Biochemist: The target is the phosphocarrier protein HPr from Vallitalea: MLMKSFIIRAETGLHARPATLFINKSKEFSSEIKVIKNKKEADGKKFLQVLSLGVLKDDLIYLKINGNDEKEAMSALEKLIINNFAV

The starting antibody Fv is: VH: QVQLQQPGAELVQPGTSVRLSCKASGYNFNDLAVHWVKQRPGQGLEWIGEIFPLFDFKNYNEKFKTKATLTVDKSSSTAYMQLSSLTSEDSAVYYCTRIVHVVQMKDYWGQGTLVTVSA VL: DIQMTQSPASLSASVGETVTITCRASGNIQGYLAWYQQKQGKSPQLLVYNADNLADGVPSRFSGSESGTQYSLKINSLQPEDFGSYYCQHDYSYPYTFGSGTKLELK

Co-folded model of the target and the binder:
Amino acid sequence: MLMKSFIIRAETGLHARPATLFINKSKEFSSEIKVIKNKKEADGKKFLQVLSLGVLKDDLIYLKINGNDEKEAMSALEKLIINNFAV
Amino acid sequence: QVQLQQPGAELVQPGTSVRLSCKASGYNFNDLAVHWVKQRPGQGLEWIGEIFPLFDFKNYNEKFKTKATLTVDKSSSTAYMQLSSLTSEDSAVYYCTRIVHVVQMKDYWGQGTLVTVSA
Amino acid sequence: DIQMTQSPASLSASVGETVTITCRASGNIQGYLAWYQQKQGKSPQLLVYNADNLADGVPSRFSGSESGTQYSLKINSLQPEDFGSYYCQHDYSYPYTFGSGTKLELK
């Protein structure tokens, strides 16, 4: 199990295109992926749950990832976040 | 201004336990993990573990899993590390730190606590 | 566990010289490597994060690089304040292992 914290720098936060990119990337991995804001938790593979967190620009989130490919999943999602969801 | 305050030294006897403190100020203590690092004299750094205050979630280096116990007191913004069954191998400087590698945030380190285990 | 093999263990150099310190990871850490400086009697301080990003306030004479599993810290035109110990650390997976350190001494 891995946990890391991130600050979301995308202008729309984790909504619209950033949320879609995050969800699609998360679905590439078999690991369980949880997105956490404060104490509210969302399945990182479920679009509506991630939106319900209300993640805005400059918000702190945590990723909690558990599974056989957890290292690869964390690395891929971290790259998305650091690059502000650029393709 | 972010600060991590640690006592300067602890003199302890073998076979006892000691609890090291790390008082945080200048940021929201619940937001970021606190890490603990060991440095024996003239030797390198060893990562002991981390604790996420908001979740009371802990990860340990397996080498230290039975030696160290990490806790927090959110009301006082203080992280603690208890070292048990002290031996001369535990004589070292112990740092607490707020390491953030994912985003461009400045790291902050305590000044370290020198633990001396003497007979 | 991923081990960090750091070299050299010690290095003597003069002010104005350029030096390079290396760390090799025992597995792929995908650039999740930091460099720290520790001056005698002081806490470590972050120099470089994510292999090649300078931390705030770090002079541009410092630079980090990655080639496969090898990571390098280069210090151009050494200044008197650059002498001390240097450590790498990865944060790819638990445990977050440090390199053994490099002591940079004035020749």

Where does it sit?

Structural biologist: Across the target's strands, around Met3 and Tyr62, and the helical surface from Lys71 to Ile82. H: and L: mark the antibody's heavy and light chains, each numbered sequentially; target residues have no prefix. The complexes are models, and every outcome is predicted from them rather than measured.

Biochemist: Take H:F52I + H:L54F + H:F55S + L:Y92F. The heavy-chain residues surround Tyr62 from CDR-H2, and L:Tyr92 in CDR-L3 meets Lys71.

Structural biologist: That variant ranks far worse, with no reliable pose. Losing two aromatic rings over Met3 and Tyr62 is a plausible cause, though the edits cannot be separated.

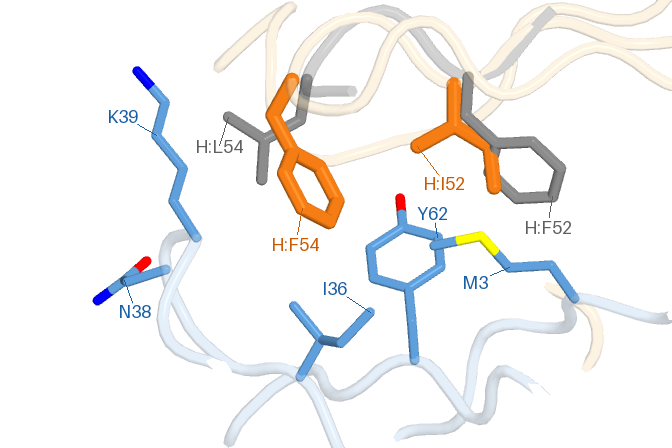
H:L54F and H:F52I near Met3, Asn38, Lys39 and Tyr62, with old side chains gray, new ones orange and target residues blue. In every panel, a dashed line is a polar contact in that particular model; the description keeps to bonds found in a majority of the models.

Biochemist: And H:L54I alone? The leucine lies against Asn38, Lys39 and Tyr62.

Structural biologist: It ranks better and becomes the incumbent. Isoleucine keeps Lys39 and Tyr62, while H:Asn30 loses its backbone hydrogen bond to Tyr62. Branching nearer the backbone may fit better, but the contacts don't explain the gain.

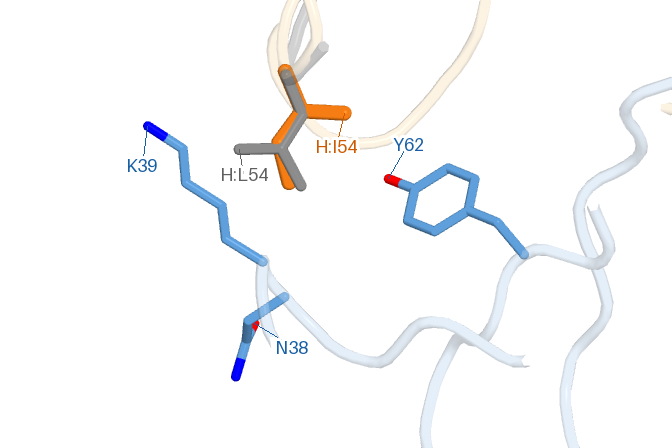
H:L54I beside Asn38, Lys39 and Tyr62.

Biochemist: What about H:M105G? That CDR-H3 methionine has no stable contact in the incumbent.

Structural biologist: The edit is computed to be unfavorable. Glycine makes no stable contact either, although H:Gln104 reaches Ile7. Perhaps it leaves the loop too flexible.

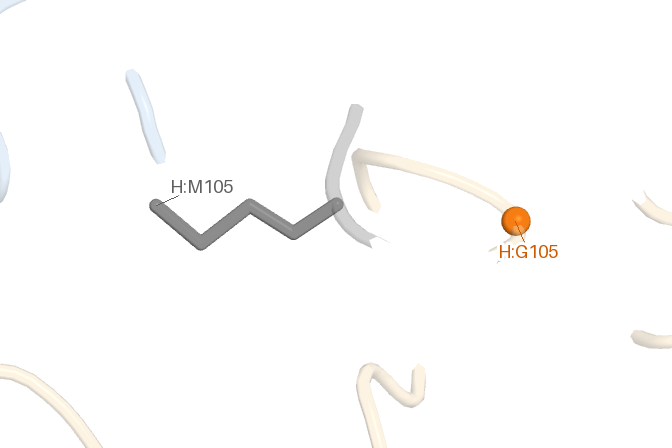
H:M105G, with the old binder overlaid on the new pose and no target residue close enough to draw.

Biochemist: Consider H:F55L + H:H101Y + L:Q30H + L:Y94W. H:Phe55 covers Met3, Ile36 and Tyr62, H:His101 grazes Lys4 and Glu78, L:Gln30 hydrogen-bonds to Ser75, and L:Tyr94 holds Leu2 and the Met3 backbone.

Structural biologist: The combination ranks far worse, and its placement is uncertain. Larger rings may crowd the interface while leucine underfills it, but no single edit can be blamed.

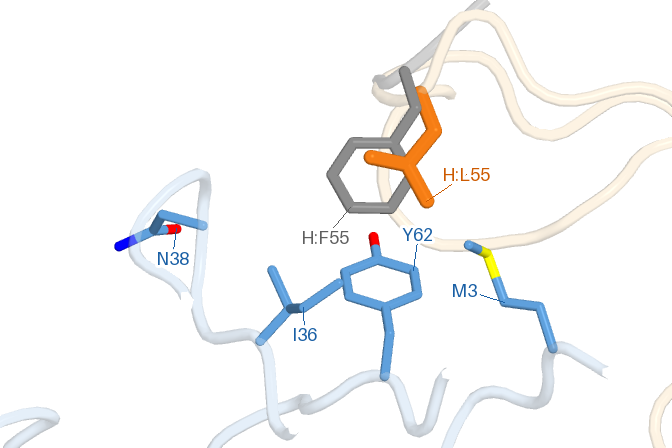
H:F55L near Met3, Ile36 and Tyr62, with the variant overlaid on the earlier pose.

Biochemist: How about H:V100L + L:Y32T? The valine makes no lasting contact, while the CDR-L1 tyrosine lies on Ser75, Glu78 and Lys79 and hydrogen-bonds to the Ser75 backbone.

Structural biologist: This pair ranks far better and is carried forward. Threonine touches only Ser75, but L:Gln30 gains backbone hydrogen bonds to Ser75 and Lys79, and framework L:Tyr49 reaches Ile82. The smaller side chain may let the light chain settle against the helix. H:Leu100 stays off the target, though it could help indirectly.

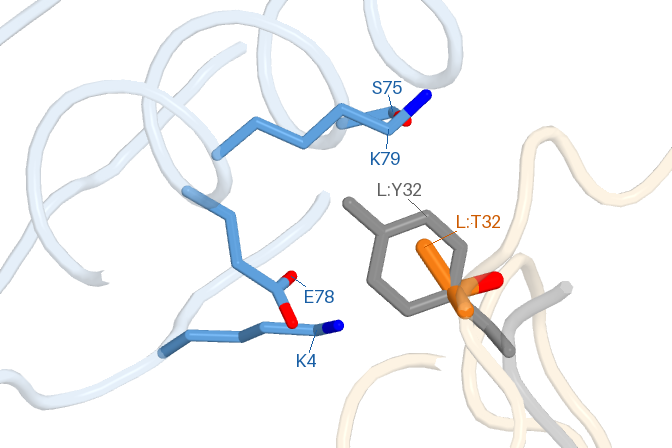
L:Y32T beside Ser75, Glu78 and Lys79.

Biochemist: Then H:V103T + L:Y92F? The valine has no stable partner, and the tyrosine rests on Lys71 and Ser75.

Structural biologist: The ranking is about the same, so the incumbent stays. Threonine finds no partner and phenylalanine keeps both contacts, suggesting the tyrosine hydroxyl is dispensable.

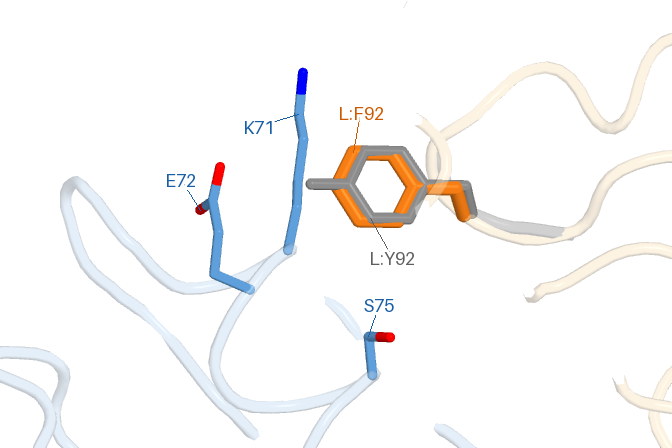
L:Y92F beside Lys71, Glu72 and Ser75.

Biochemist: What of H:L32I + H:F57V? The CDR-H1 leucine touches Leu60, and the phenylalanine covers Met1 and Met3.

Structural biologist: They are computed to be roughly neutral and aren't kept. Isoleucine only brushes Tyr62, and valine scarcely reaches the methionines, so the original contacts seem peripheral.

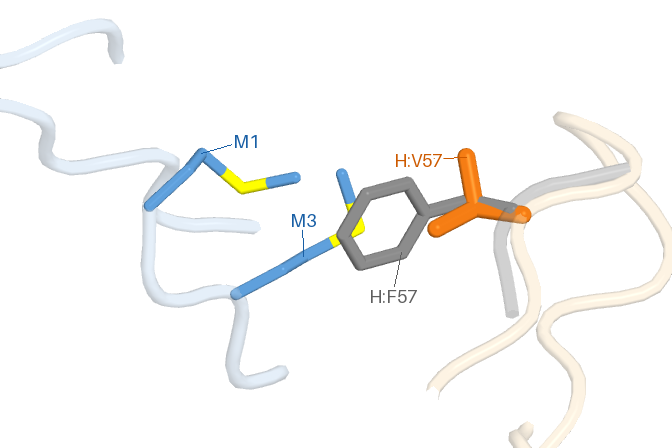
H:F57V near Met1 and Met3.

Biochemist: Take H:F55L + H:Q104K. The ring sits on Met3, Ile36 and Tyr62, and the glutamine has a backbone hydrogen bond with Arg9.

Structural biologist: This ranks worse. Leucine keeps Met3 and Tyr62 but misses Ile36, and lysine loses the Arg9 bond. Poorer hydrophobic filling or a positive charge near arginine could each contribute.

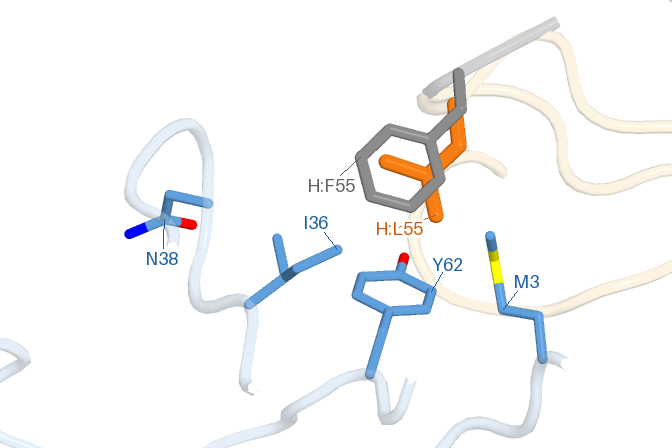
H:F55L beside Met3, Ile36 and Tyr62.

Biochemist: And H:F52Q + H:I54E + H:M105E + L:Y92K? In order, they currently touch Met3 and Tyr62; Asn38, Lys39 and Tyr62; Ile7; and Lys71 and Ser75.

Structural biologist: The set is computed to be strongly unfavorable, and no dependable pose emerges. Burying polar or charged groups in place of nonpolar ones is probably costly, and the new lysine could repel Lys71.

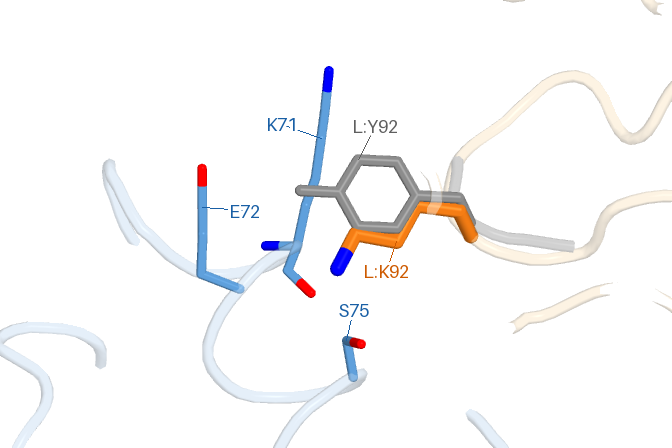
L:Y92K near Lys71, Glu72 and Ser75, with the variant overlaid on the earlier pose.

Biochemist: What does H:H101D do? The histidine leans on Lys4.

Structural biologist: The ranking hardly moves, and histidine stays. Aspartate just skims Ser5 and Phe6, with no salt bridge to Lys4, and L:Asn50 loses Ile82. The position apparently contributes little in this incumbent.

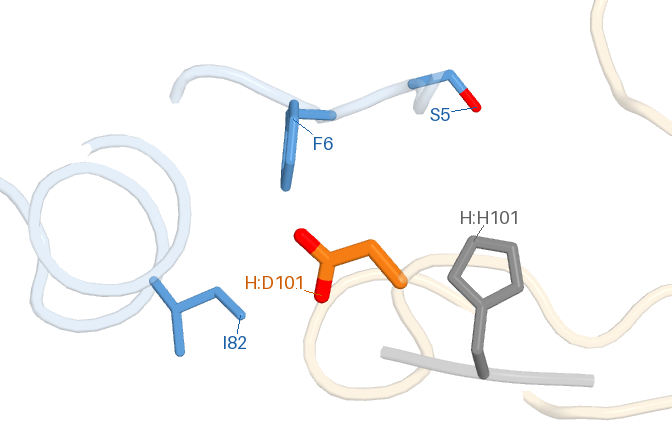
H:H101D near Ser5, Phe6 and Ile82, with the old binder overlaid on the new pose.

Biochemist: Consider H:F52M + H:F55K. Both rings contact Met3 and Tyr62, and H:Phe55 also Ile36.

Structural biologist: That ranks far worse. Methionine preserves its predecessor's contacts, but lysine holds none steadily, and the light chain loosens from Ser75. A charge on this hydrophobic patch is the likelier culprit, though it isn't isolated.

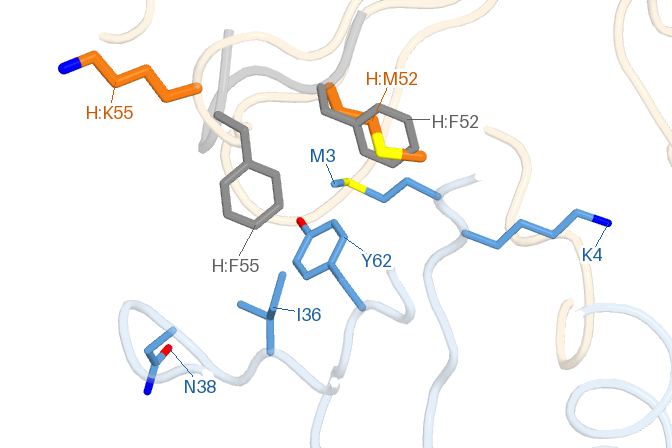
H:F52M and H:F55K near Met3, Ile36 and Tyr62.

Biochemist: How does H:F52W + H:V102T + H:V103T + L:S93G fare? H:Phe52 touches Met3 and Tyr62, H:Val102 Glu78 and Ile82, H:Val103 nothing consistently, and L:Ser93 Lys71.

Structural biologist: It ranks better and takes over as incumbent. Tryptophan extends to Lys4 and Ser5, H:Thr102 keeps the valine's contacts, and glycine largely releases Lys71. H:Thr103 hydrogen-bonds to the Ser5 backbone, and H:His101 now bonds to both its backbone and side chain. A broader ring and polar anchoring plausibly suit this strand, but credit is shared: H:V103T brought no gain in its earlier pairing.

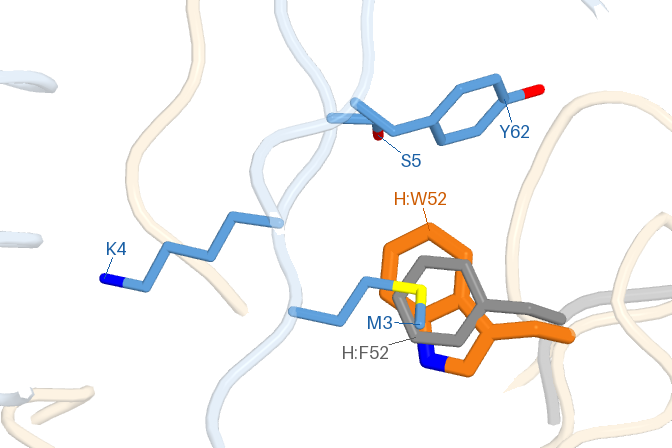
H:F52W beside Met3, Lys4, Ser5 and Tyr62.

Biochemist: What about H:D31S + H:L32W + L:D91F + L:G93A? H:Asp31 touches Leu60 and has a backbone bond with Tyr62. L:Asp91 salt-bridges Lys4, though close to Glu78. H:Leu32 grazes Ser5 and Leu60, and L:Gly93 grazes Leu2 and Lys71.

Structural biologist: These are computed to be unfavorable. Tryptophan gains Ile7 and Leu60, and alanine Lys71, but serine drops Leu60, the salt bridge disappears and H:His101 lets go of Ser5. The added packing seemingly cannot repay those polar losses.

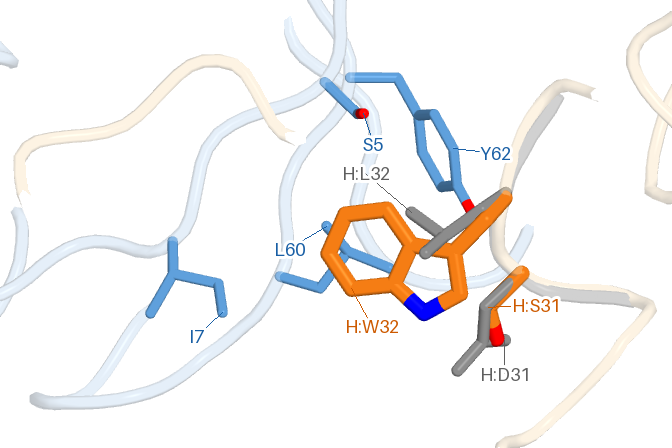
H:L32W and H:D31S near Ser5, Ile7, Leu60 and Tyr62.

Biochemist: And H:L32F + L:Q30G + L:N53L + L:G93K? L:Gln30 has a backbone bond with Lys79. The others are marginal: H:Leu32 by Ser5 and Leu60, L:Asn53 by Asn83, and L:Gly93 by Leu2 and Lys71.

Structural biologist: The variant ranks worse. Glycine makes backbone bonds with Ser75 and Lys79, leucine brushes Ile82, phenylalanine meets Leu60 and lysine meets Lys71. Again H:His101 loses Ser5, which may outweigh the new contacts.

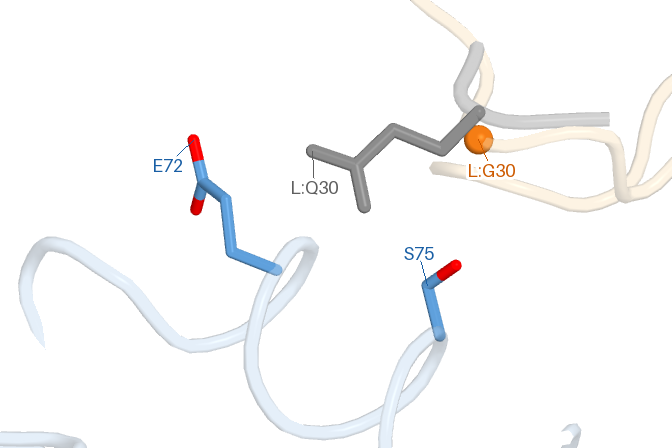
L:Q30G near Glu72 and Ser75.

Biochemist: Take L:Y92S + L:Y96I. The first tyrosine lies on Lys71 and Ser75; the second only skirts Met3 and Lys4.

Structural biologist: Together they rank worse. Serine hardly reaches Lys71, isoleucine has no stable contact, and the H:His101 bonds to Ser5 vanish. L:Asn50 gains a hydrogen bond to Glu78, apparently too little to replace the lost aromatic surface.

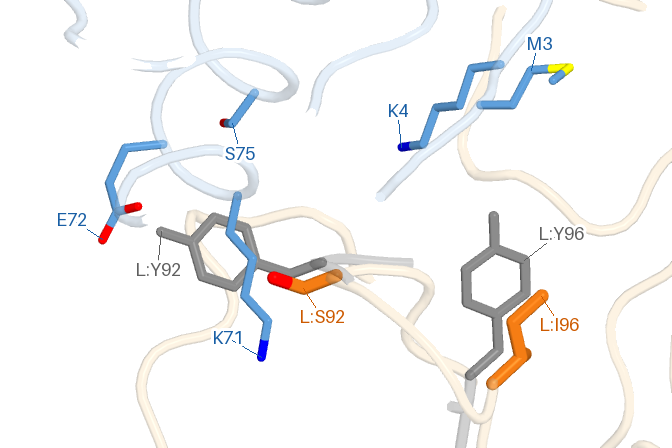
L:Y92S and L:Y96I near Met3, Lys4, Lys71 and Ser75.

Biochemist: What of H:D31Y + H:F55N? The aspartate engages Leu60 and Tyr62, the phenylalanine Met3, Ile36 and Tyr62.

Structural biologist: The pair is computed to be unfavorable. Tyrosine shifts to Asn38 and a backbone bond with Ser5, while H:His101 loses its bonds there. Asparagine retains only Met3, probably being too small and polar to cover the patch.

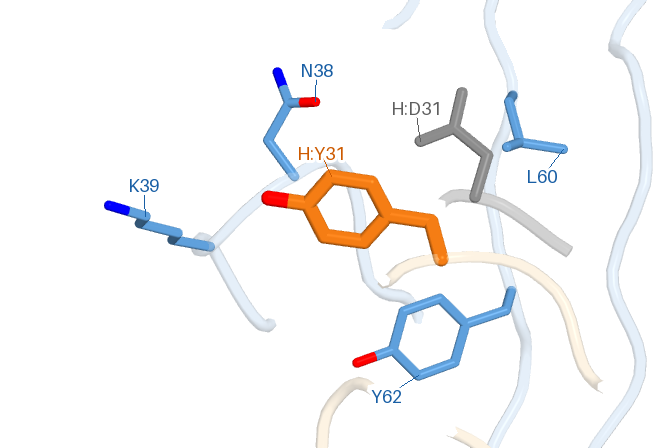
H:D31Y near Asn38, Lys39, Leu60 and Tyr62.

Biochemist: How about H:F57L + H:T102I + L:Y92V + L:Y96R? H:Phe57 covers Met1 and Met3, H:Thr102 Glu78 and Ile82, and L:Tyr92 Lys71 and Ser75, while L:Tyr96 grazes Met3 and Lys4.

Structural biologist: It ranks worse. Leucine keeps both methionines, but valine loses Ser75 and arginine finds no partner. Isoleucine moves to Ile7 and H:His101 trades Ser5 for Phe6, suggesting that CDR-H3 slips along the strand.

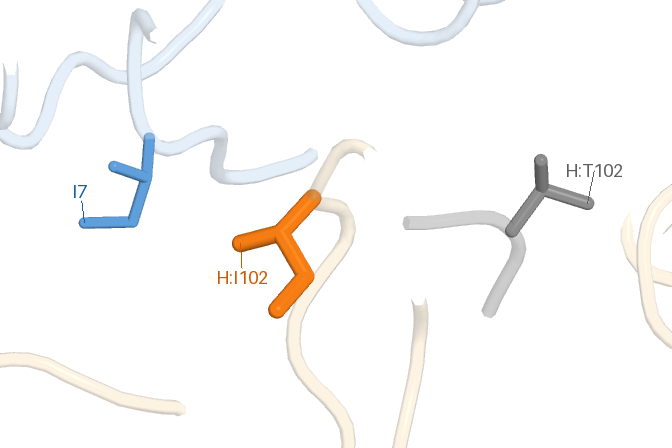
H:T102I near Ile7, with the old binder overlaid on the new pose.

Biochemist: So which design comes out best?

Structural biologist: The one carrying H:F52W + H:L54I + H:V100L + H:V102T + H:V103T + L:Y32T + L:S93G. It ranks far better than the start, with a confidently predicted interface: VH: QVQLQQPGAELVQPGTSVRLSCKASGYNFNDLAVHWVKQRPGQGLEWIGEIWPIFDFKNYNEKFKTKATLTVDKSSSTAYMQLSSLTSEDSAVYYCTRILHTTQMKDYWGQGTLVTVSA VL: DIQMTQSPASLSASVGETVTITCRASGNIQGTLAWYQQKQGKSPQLLVYNADNLADGVPSRFSGSESGTQYSLKINSLQPEDFGSYYCQHDYGYPYTFGSGTKLELK

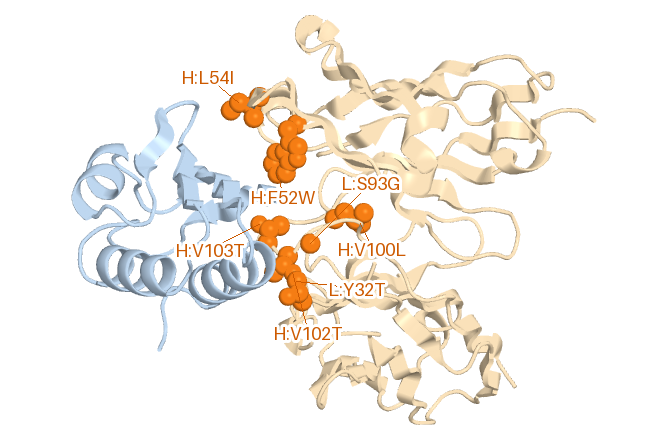
The whole final complex, with the target pale blue, the binder pale orange and side chains that differ from the start as orange spheres.

Biochemist: What does this target want from a binder?

Structural biologist: The predictions favor a hydrophobic CDR-H2 over Met3, Ile36 and Tyr62, with a large aromatic at H:52, isoleucine at H:54 and phenylalanine at H:55. Along the strand, they favor hydrogen bonds from H:His101 and H:Thr103 to Ser5, H:Met105 over Ile7, L:Asp91 paired with Lys4, and L:Tyr94 at Leu2 and Met3. At the helix, they favor a small residue at L:32 and a ring at L:92, while H:57 tolerates something smaller.

They disfavor charged or polar replacements in the CDR-H2 cluster, glycine at H:105, and added bulk at the expense of the Ser5 bonds. Every variant replacing H:Phe55 ranks worse, though always alongside other edits, so that preference, like most here, is inferred from combinations.